Designing a minibinder for a Rit1 DUSP-like domain

A tyrosine sits midway along a short strand of the target, a Rit1 DUSP-like domain-containing protein from flowering plants (Mesangiospermae). That strand, a nearby helix and the surrounding loops form the site for a 72-residue minibinder. Every structure and binding outcome here comes from computation, not experiment.

Target sequence: MFGAAADSADIDCILNCDRESISVSLPSAEAYLHLPTLSSKFDRFSLFNNLHSAVNFAQLNLSQGKRLLVCCDNGEDISVCVCLAILMSLFDEKGTYDDGKSFSVTRVTKWDMRRRLVYVCKFATNARPSRGNLRQVFNFLIAGNGVQQSPIDETTLHPQDLKNLDRICL

Starting binder: MIEIRDGRVTVRSPEGRIVFAAPAREVNVRAEKRDGQYLAVIRRGESMELTLRISRAEYERVKALIEREVAR

Modelled complex:
């Protein structure tokens, strides 16, 4: 399902967030998406800008019952953050795929994101997601969630909003 | 389903949901046959590459769409 490394025999589709593509050998995969993503250390928006495409790719394939591998360079940060965004966007609180139904009617909180991150880290034991990338995930989720985020605010993501999220401990 | 229309490339799920969309001038779309399988490859410069296994019918349709856009 989710993972830092490929078990190529059991994987139907691959979302590769590493700077370099896994070019030639995708003969068994039914779908491949390459989204080269930079660490928040080098680009504070790279992950944020890629998450929409990542979640859409996941939705396309997971809705068809396919098994998805999410990978990056070392599986410690970027791929963990992408998995978290997918889990929050497309799965219910019990970990069951629901095509985003729970997400569309539930307010996104930092507490719920932290809880789900703990769940991800139990399976990805080498996970060490950075605060900068986790902030980008939270910003992505609140921007995409229409429930009670800001009923008057038509919302663009402002630098002020990013600073406020720096104070969220995950 | 891959559509190239009105200067835009879109990819839709079987349920009709748009899962990719971009101005056609920003992407390169190719239809490939590899090891008895049919593929659509969509690249957006160095920022994105999407490869999908497709049916033979979709492969022939995508090839025809690409040829029509080149001829325009």
């Amino acid at each position: 399902m989710f993972g830092a490394a490929a078990d190529s025999a059991d994987i139907d589709c691959i979302l590769n967030c590493d700077r370099e593509s896994i070019s030639v050998s995708l003969p068994s995969a039914e779908a491949y998406l390459h989204l080269p993503t930079l660490s928040s250390k080098f680009d504070r928006f790279s992950l944020f800008n890629n998450l929409h495409s990542a979640v859409n790719f996941a939705q396309l394939n997971l809705s068809q019952g396919k098994r998805l591998l999410v990978c990056c360079d070392n599986g410690e940060d970027i791929s963990v953050c992408v998995c978290l965004a997918i889990l929050m966007s497309l799965f219910d609180e019990k970990g069951t795929y629901d095509d985003g139904k729970s997400f569309s009617v539930t307010r996104v909180t930092k507490w719920d994101m932290r809880r789900r991150l703990v769940y991800v880290c139990k399976f990805a034991t080498n996970a060490r997601p950075s605060r900068g990338n986790l902030r980008q995930v939270f910003n992505f989720l609140i921007a995409g969630n229409g429930v009670q985020q800001s009923p008057i605010d038509e919302t663009t993501l402002h630098p002020q909003d990013l600073k406020n999220l720096d104070r969220i401990c995950l | 389903m891959i559509e190239i229309r009105d200067g835009r490339v879109t990819v839709r799920s079987p349920e009709g949901r748009i899962v990719f969309a971009a101005p056609a001038r920003e992407v390169n779309v190719r239809a490939e046959k590899r090891d008895g399988q049919y593929l659509a490859v969509i690249r957006r410069g160095e920022s994105m590459e999407l490869t999908l296994r497709i049916s033979r019918a979709e492969y022939e349709r995508v090839k025809a769409l690409i040829e029509r856009e080149v001829a325009r």

The binder's sixth strand pairs with the target's strand through backbone hydrogen bonds to Glu30, Tyr32 and His34, while binder Arg17 and Val19 meet the helix. Each trial alters the working design, the best one so far. Substituted residues always belong to the binder, and the residues they touch belong to the target.

Trial 1 changes proline 14 to tryptophan and arginine 17 to asparagine, both in a loop. Pro14 grazes Leu60 and Gln64, while Arg17 rests against Gln59 and forms a salt bridge with Asp99. The pair is predicted to be strongly deleterious. No reliable complex emerges, perhaps because asparagine loses the salt bridge or tryptophan disturbs the loop.

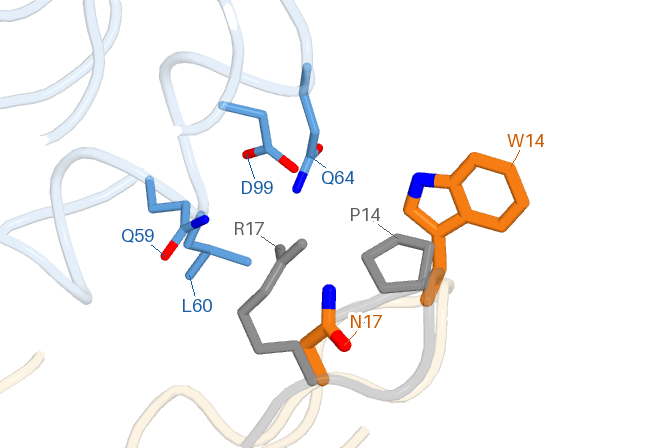
Arginine 17 to asparagine and proline 14 to tryptophan on the earlier pose, with old side chains gray, new ones orange, and target Gln59, Leu60, Gln64 and Asp99 blue. In every panel, a dashed line is a polar contact in that particular model; the text counts only contacts that most of the models share.

Trial 2 changes threonine 51 to leucine and arginine 53 to asparagine in the pairing strand. Thr51 shares a backbone hydrogen bond with Tyr32. Arg53 pairs with and lies against Glu30, and also hydrogen bonds to the backbone of Pro27 and Ala29. A much weaker binder is expected. It has no dependable placement, possibly because both new residues favor strands less than the old ones.

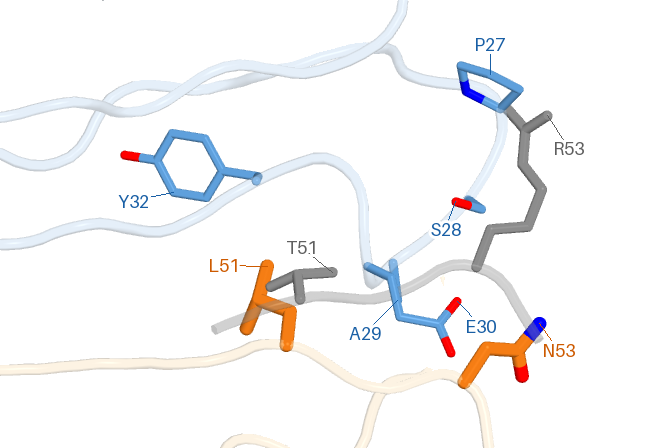
Threonine 51 to leucine and arginine 53 to asparagine, near target Pro27, Glu30 and Tyr32.

Trial 3 takes glutamate 15 to methionine and arginine 53 to alanine. Glu15 brushes Ser63 from a loop, and Arg53 holds the target loop around Ala29. This is expected to reduce affinity sharply. The binding mode becomes uncertain, and losing arginine's hydrogen bonds with nothing in return may contribute.

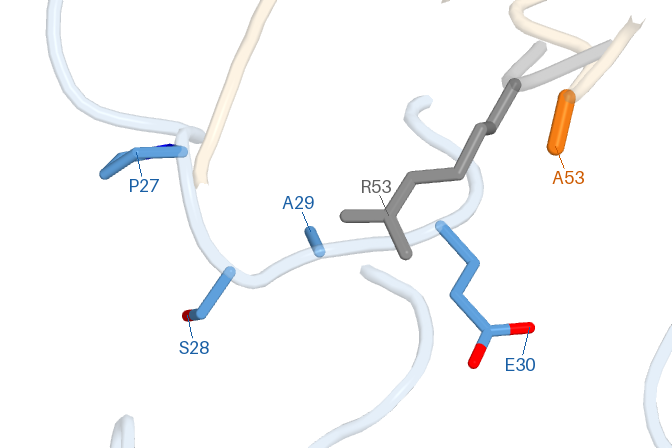
Arginine 53 to alanine on the earlier pose, beside target Pro27 through Glu30.

Trial 4 changes arginine 53 to valine, at that same target loop, and valine 70 to leucine, a helix position with no lasting target contact. The variant is expected to be a weaker binder. Val53 keeps both interactions with Glu30, and binder Leu52 settles against Ala31. The bonds to Pro27 and Ala29 disappear, however, which probably accounts for the cost in this setting.

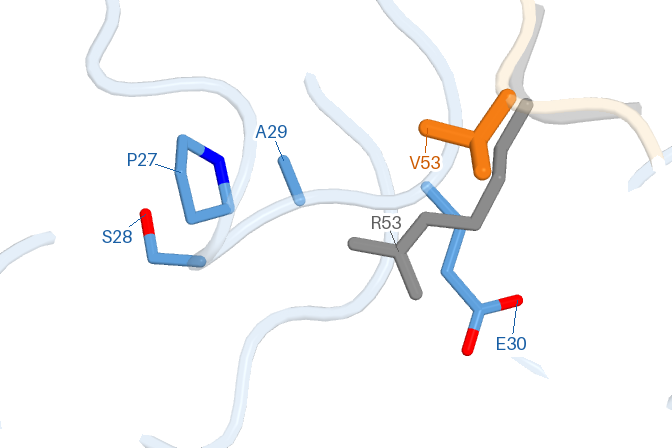
Arginine 53 to valine, beside target Pro27 through Glu30.

Trial 5 rewrites the pairing strand: methionine 48 to glutamine, glutamate 49 to glutamine, leucine 50 to arginine and leucine 52 to isoleucine. Met48 contacts Leu33 and Leu35, Glu49 pairs with His34, Leu50 contacts Leu33 and Phe57, and Leu52 skims Glu30, Ala31 and Leu60. The set is predicted to be highly deleterious. No convincing complex forms, plausibly because polar and charged groups now face a hydrophobic patch.

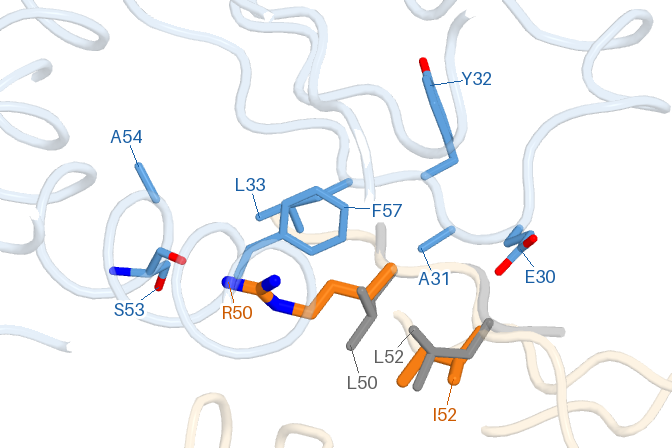
Leucine 50 to arginine and leucine 52 to isoleucine on the earlier pose, near target Ala31, Leu33 and Phe57.

Trial 6 combines arginine 17 to tyrosine, leucine 50 to tyrosine, leucine 52 to arginine and arginine 53 to phenylalanine. The original residues span the site, from Asp99 through Phe57 to Glu30. Affinity is expected to fall steeply. The binder cannot be placed reliably, so crowding by the new rings and the missing salt bridge are only possible causes.

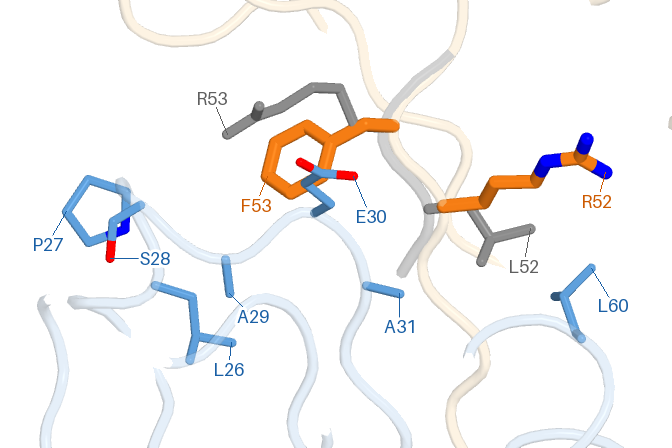
Arginine 53 to phenylalanine and leucine 52 to arginine on the earlier pose, near target Glu30, Ala31 and Leu60.

Trial 7 changes arginine 17 to lysine, serine 47 to glutamine, leucine 50 to valine and arginine 53 to leucine. Ser47 lightly touches His34, Leu35 and Pro36, while Arg17, Leu50 and Arg53 meet Asp99, Leu33 and Glu30 respectively. The result is expected to be a far weaker binder, and its position is unresolved. Lysine preserves the charge, but valine may be too short to reach Leu33.

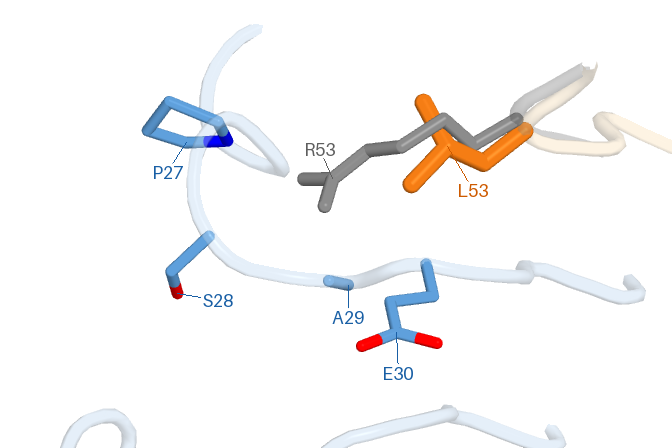
Arginine 53 to leucine on the earlier pose, beside target Pro27 through Glu30.

Trial 8 changes isoleucine 18 to threonine and leucine 50 to methionine. Ile18 is a loop residue without a steady partner, and Leu50 lies against Leu33 and Phe57. The pair is predicted to be beneficial, and both substitutions enter the working design. Thr18 stays clear of the target, and Met50 keeps only the Leu33 contact. Flexible methionine may fit more comfortably, but the contacts do not explain the gain.

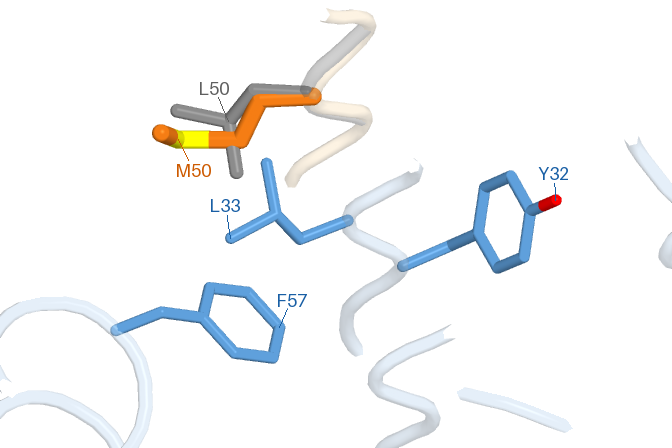
Leucine 50 to methionine, with target Tyr32, Leu33 and Phe57.

Trial 9 brings arginine 17 to glutamate, arginine 34 to asparagine, glutamate 49 to leucine and arginine 53 to alanine. Arg17 bridges to Asp99, Arg34 has no regular partner, and Glu49 pairs with His34. Arg53 now bonds to Leu26, Ala29 and Glu30. The combination is expected to reduce affinity greatly. No trustworthy complex results, and repulsion between Glu17 and target Asp99 is one likely factor.

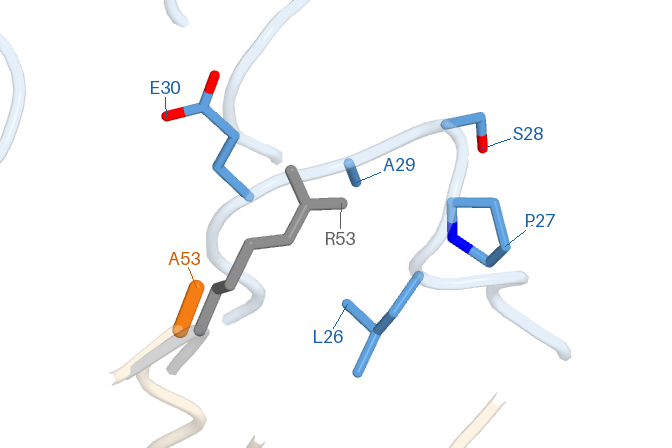
Arginine 53 to alanine on the earlier pose, beside target Leu26 through Glu30.

Trial 10 changes leucine 39 to glutamate and glutamate 49 to aspartate. Leu39, in the fifth strand, makes no persistent target contact, and Glu49 bonds to the backbone of His34. These are predicted to be strongly deleterious together. The binder finds no clear placement, perhaps because aspartate, a poor strand former, loosens this part of the pairing.

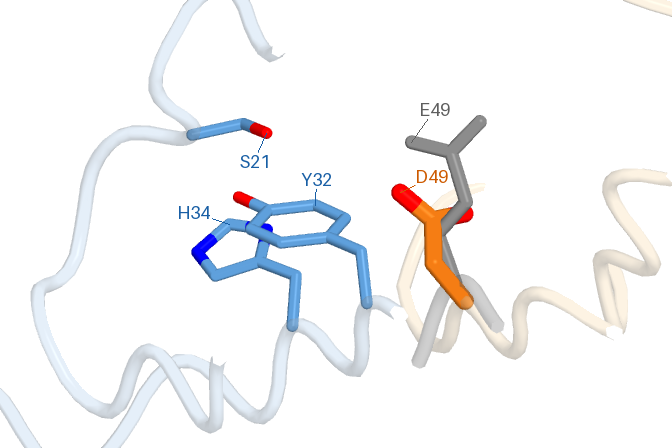
Glutamate 49 to aspartate on the earlier pose, with target Ser21, Tyr32 and His34.

Trial 11 combines leucine 39 to arginine, glutamate 49 to leucine, threonine 51 to isoleucine and arginine 53 to aspartate. Leu39 has no steady partner, while the others pair with His34, Tyr32 and Glu30. Thr51 also touches Leu26, and Arg53 bonds to Leu26 and Ala29. The set is expected to enhance affinity, and all four join the working design.

The backbone pairing survives, Ile51 now lies against Tyr32, and Arg39 grazes Pro27. Asp53 stays against Glu30 but gives up arginine's other bonds. Isoleucine favors strands and offers a nonpolar surface to the tyrosine ring, which may outweigh that loss, though no single substitution can take the credit.

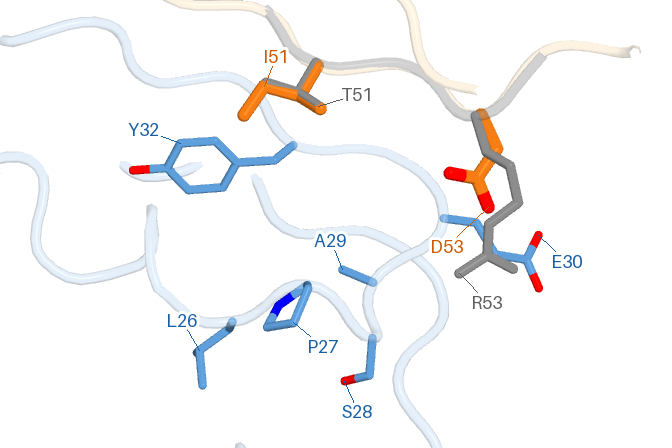
Arginine 53 to aspartate and threonine 51 to isoleucine, with target Leu26, Glu30 and Tyr32.

Trial 12 changes leucine 49 to glutamate and isoleucine 51 to leucine, opposite His34 and Tyr32 respectively. A much weaker binder is expected, with no well-defined complex. Earlier working designs accommodate Glu49, so isoleucine's branching near the backbone may matter, although the two effects are not separated.

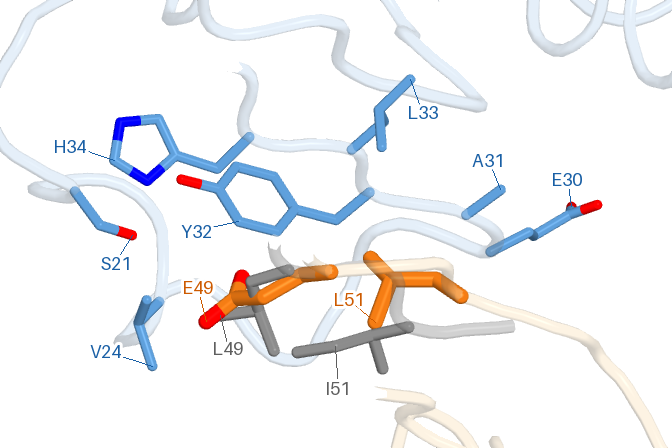
Leucine 49 to glutamate and isoleucine 51 to leucine on the earlier pose, near target Val24, Tyr32 and His34.

Trial 13 takes glutamate 46 to isoleucine and leucine 49 to lysine. Glu46 skims Pro36 from a loop, and Leu49 pairs with His34. The effect is predicted to be severely deleterious. Both contacts persist, and binder Val19 even gains a backbone hydrogen bond to Asn56, so the contacts leave this result unexplained.

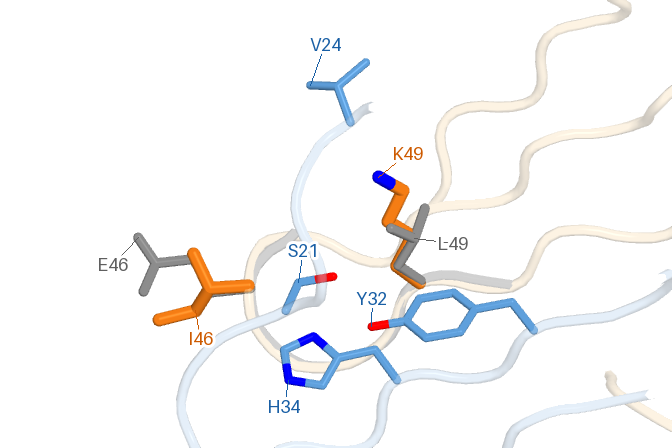
Leucine 49 to lysine and glutamate 46 to isoleucine, with target Val24, Tyr32 and His34.

Trial 14 changes valine 19 to tyrosine and methionine 50 to valine. Val19, in the third strand, nestles against Asn56 and Leu60, and Met50 covers Leu33. Expected affinity drops a long way, and the binding mode is unclear. Tyrosine may be too large beside the target helix, while valine may leave a gap over Leu33.

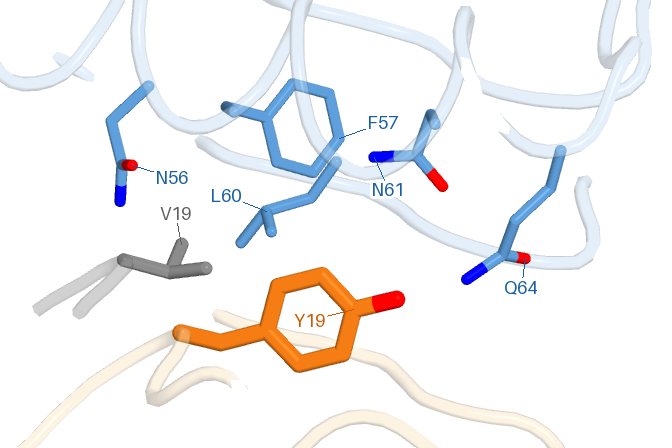
Valine 19 to tyrosine, with target Asn56, Phe57 and Leu60.

Trial 15 changes arginine 17 to leucine and serine 47 to alanine. Arg17 engages Gln59 and Asp99, whereas Ser47 only brushes His34 through Pro36. This is expected to be a far weaker binder. No credible complex appears, plausibly because leucine cannot form the salt bridge.

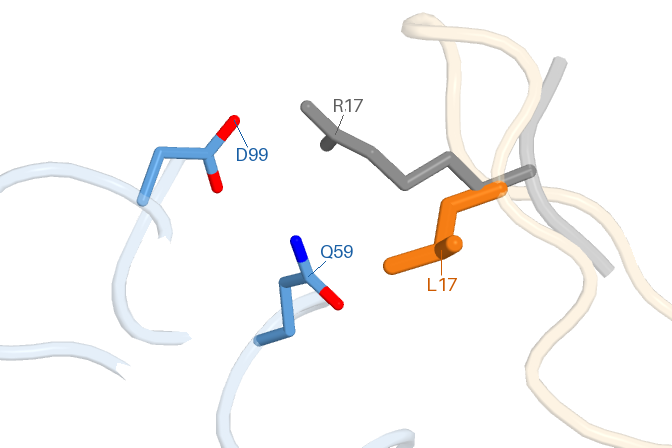
Arginine 17 to leucine on the earlier pose, with target Gln59 and Asp99.

Trial 16 combines proline 14 to arginine, leucine 49 to asparagine, isoleucine 51 to glutamine and leucine 52 to phenylalanine. Pro14 and Leu52 make glancing contacts, including with Leu60, while Leu49 pairs with His34 and Ile51 rests on Tyr32. The set is predicted to be strongly deleterious. Arg14 has no steady partner, Phe52 meets Ala31, and the backbone bonds hold. Gln51 loses the packing against Tyr32, suggesting that the side chains here matter as well as the pairing.

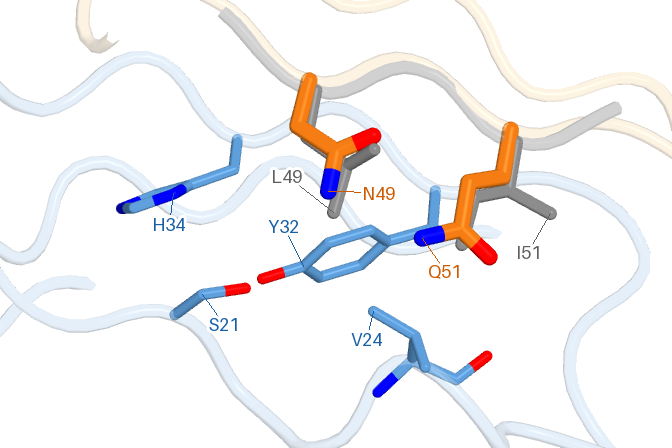
Isoleucine 51 to glutamine and leucine 49 to asparagine, with target Val24, Tyr32 and His34.

The best design overall comes from trial 11 and carries Thr18, Arg39, Leu49, Met50, Ile51 and Asp53. Its interface is confidently modelled, and it is expected to be a much stronger binder than the start.

Final binder: MIEIRDGRVTVRSPEGRTVFAAPAREVNVRAEKRDGQYRAVIRRGESMLMILDISRAEYERVKALIEREVAR

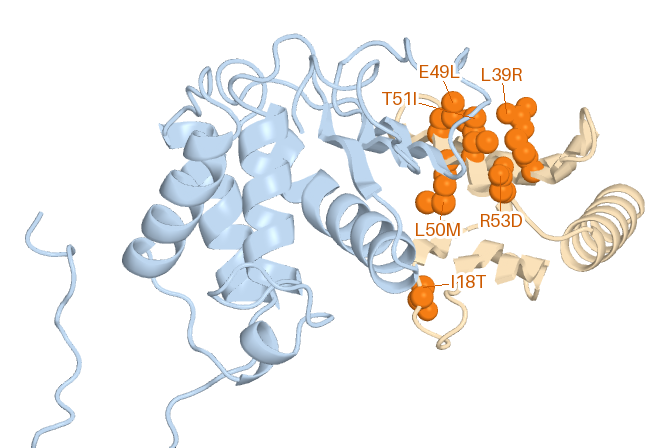
The final complex, with the target pale blue, the binder pale orange and side chains that differ from the start as orange spheres.

The predictions favor a binder strand whose positions 49, 51 and 53 pair with target His34, Tyr32 and Glu30. Its preferred side chains are mostly hydrophobic: Met48 and Met50 over target Leu33, leucine at 49, and isoleucine at 51 against the tyrosine. Position 53 can be arginine or, alongside the other trial 11 substitutions, aspartate. Beyond the strand, the favored designs keep compact Val19 against the target helix and Arg17 paired with target Asp99.

Because every trial combines substitutions, the warnings are inferences. The predictions argue against replacing Arg17, enlarging Val19, putting charged, aromatic or short side chains at 50, or trading Leu49 and Ile51 for polar residues.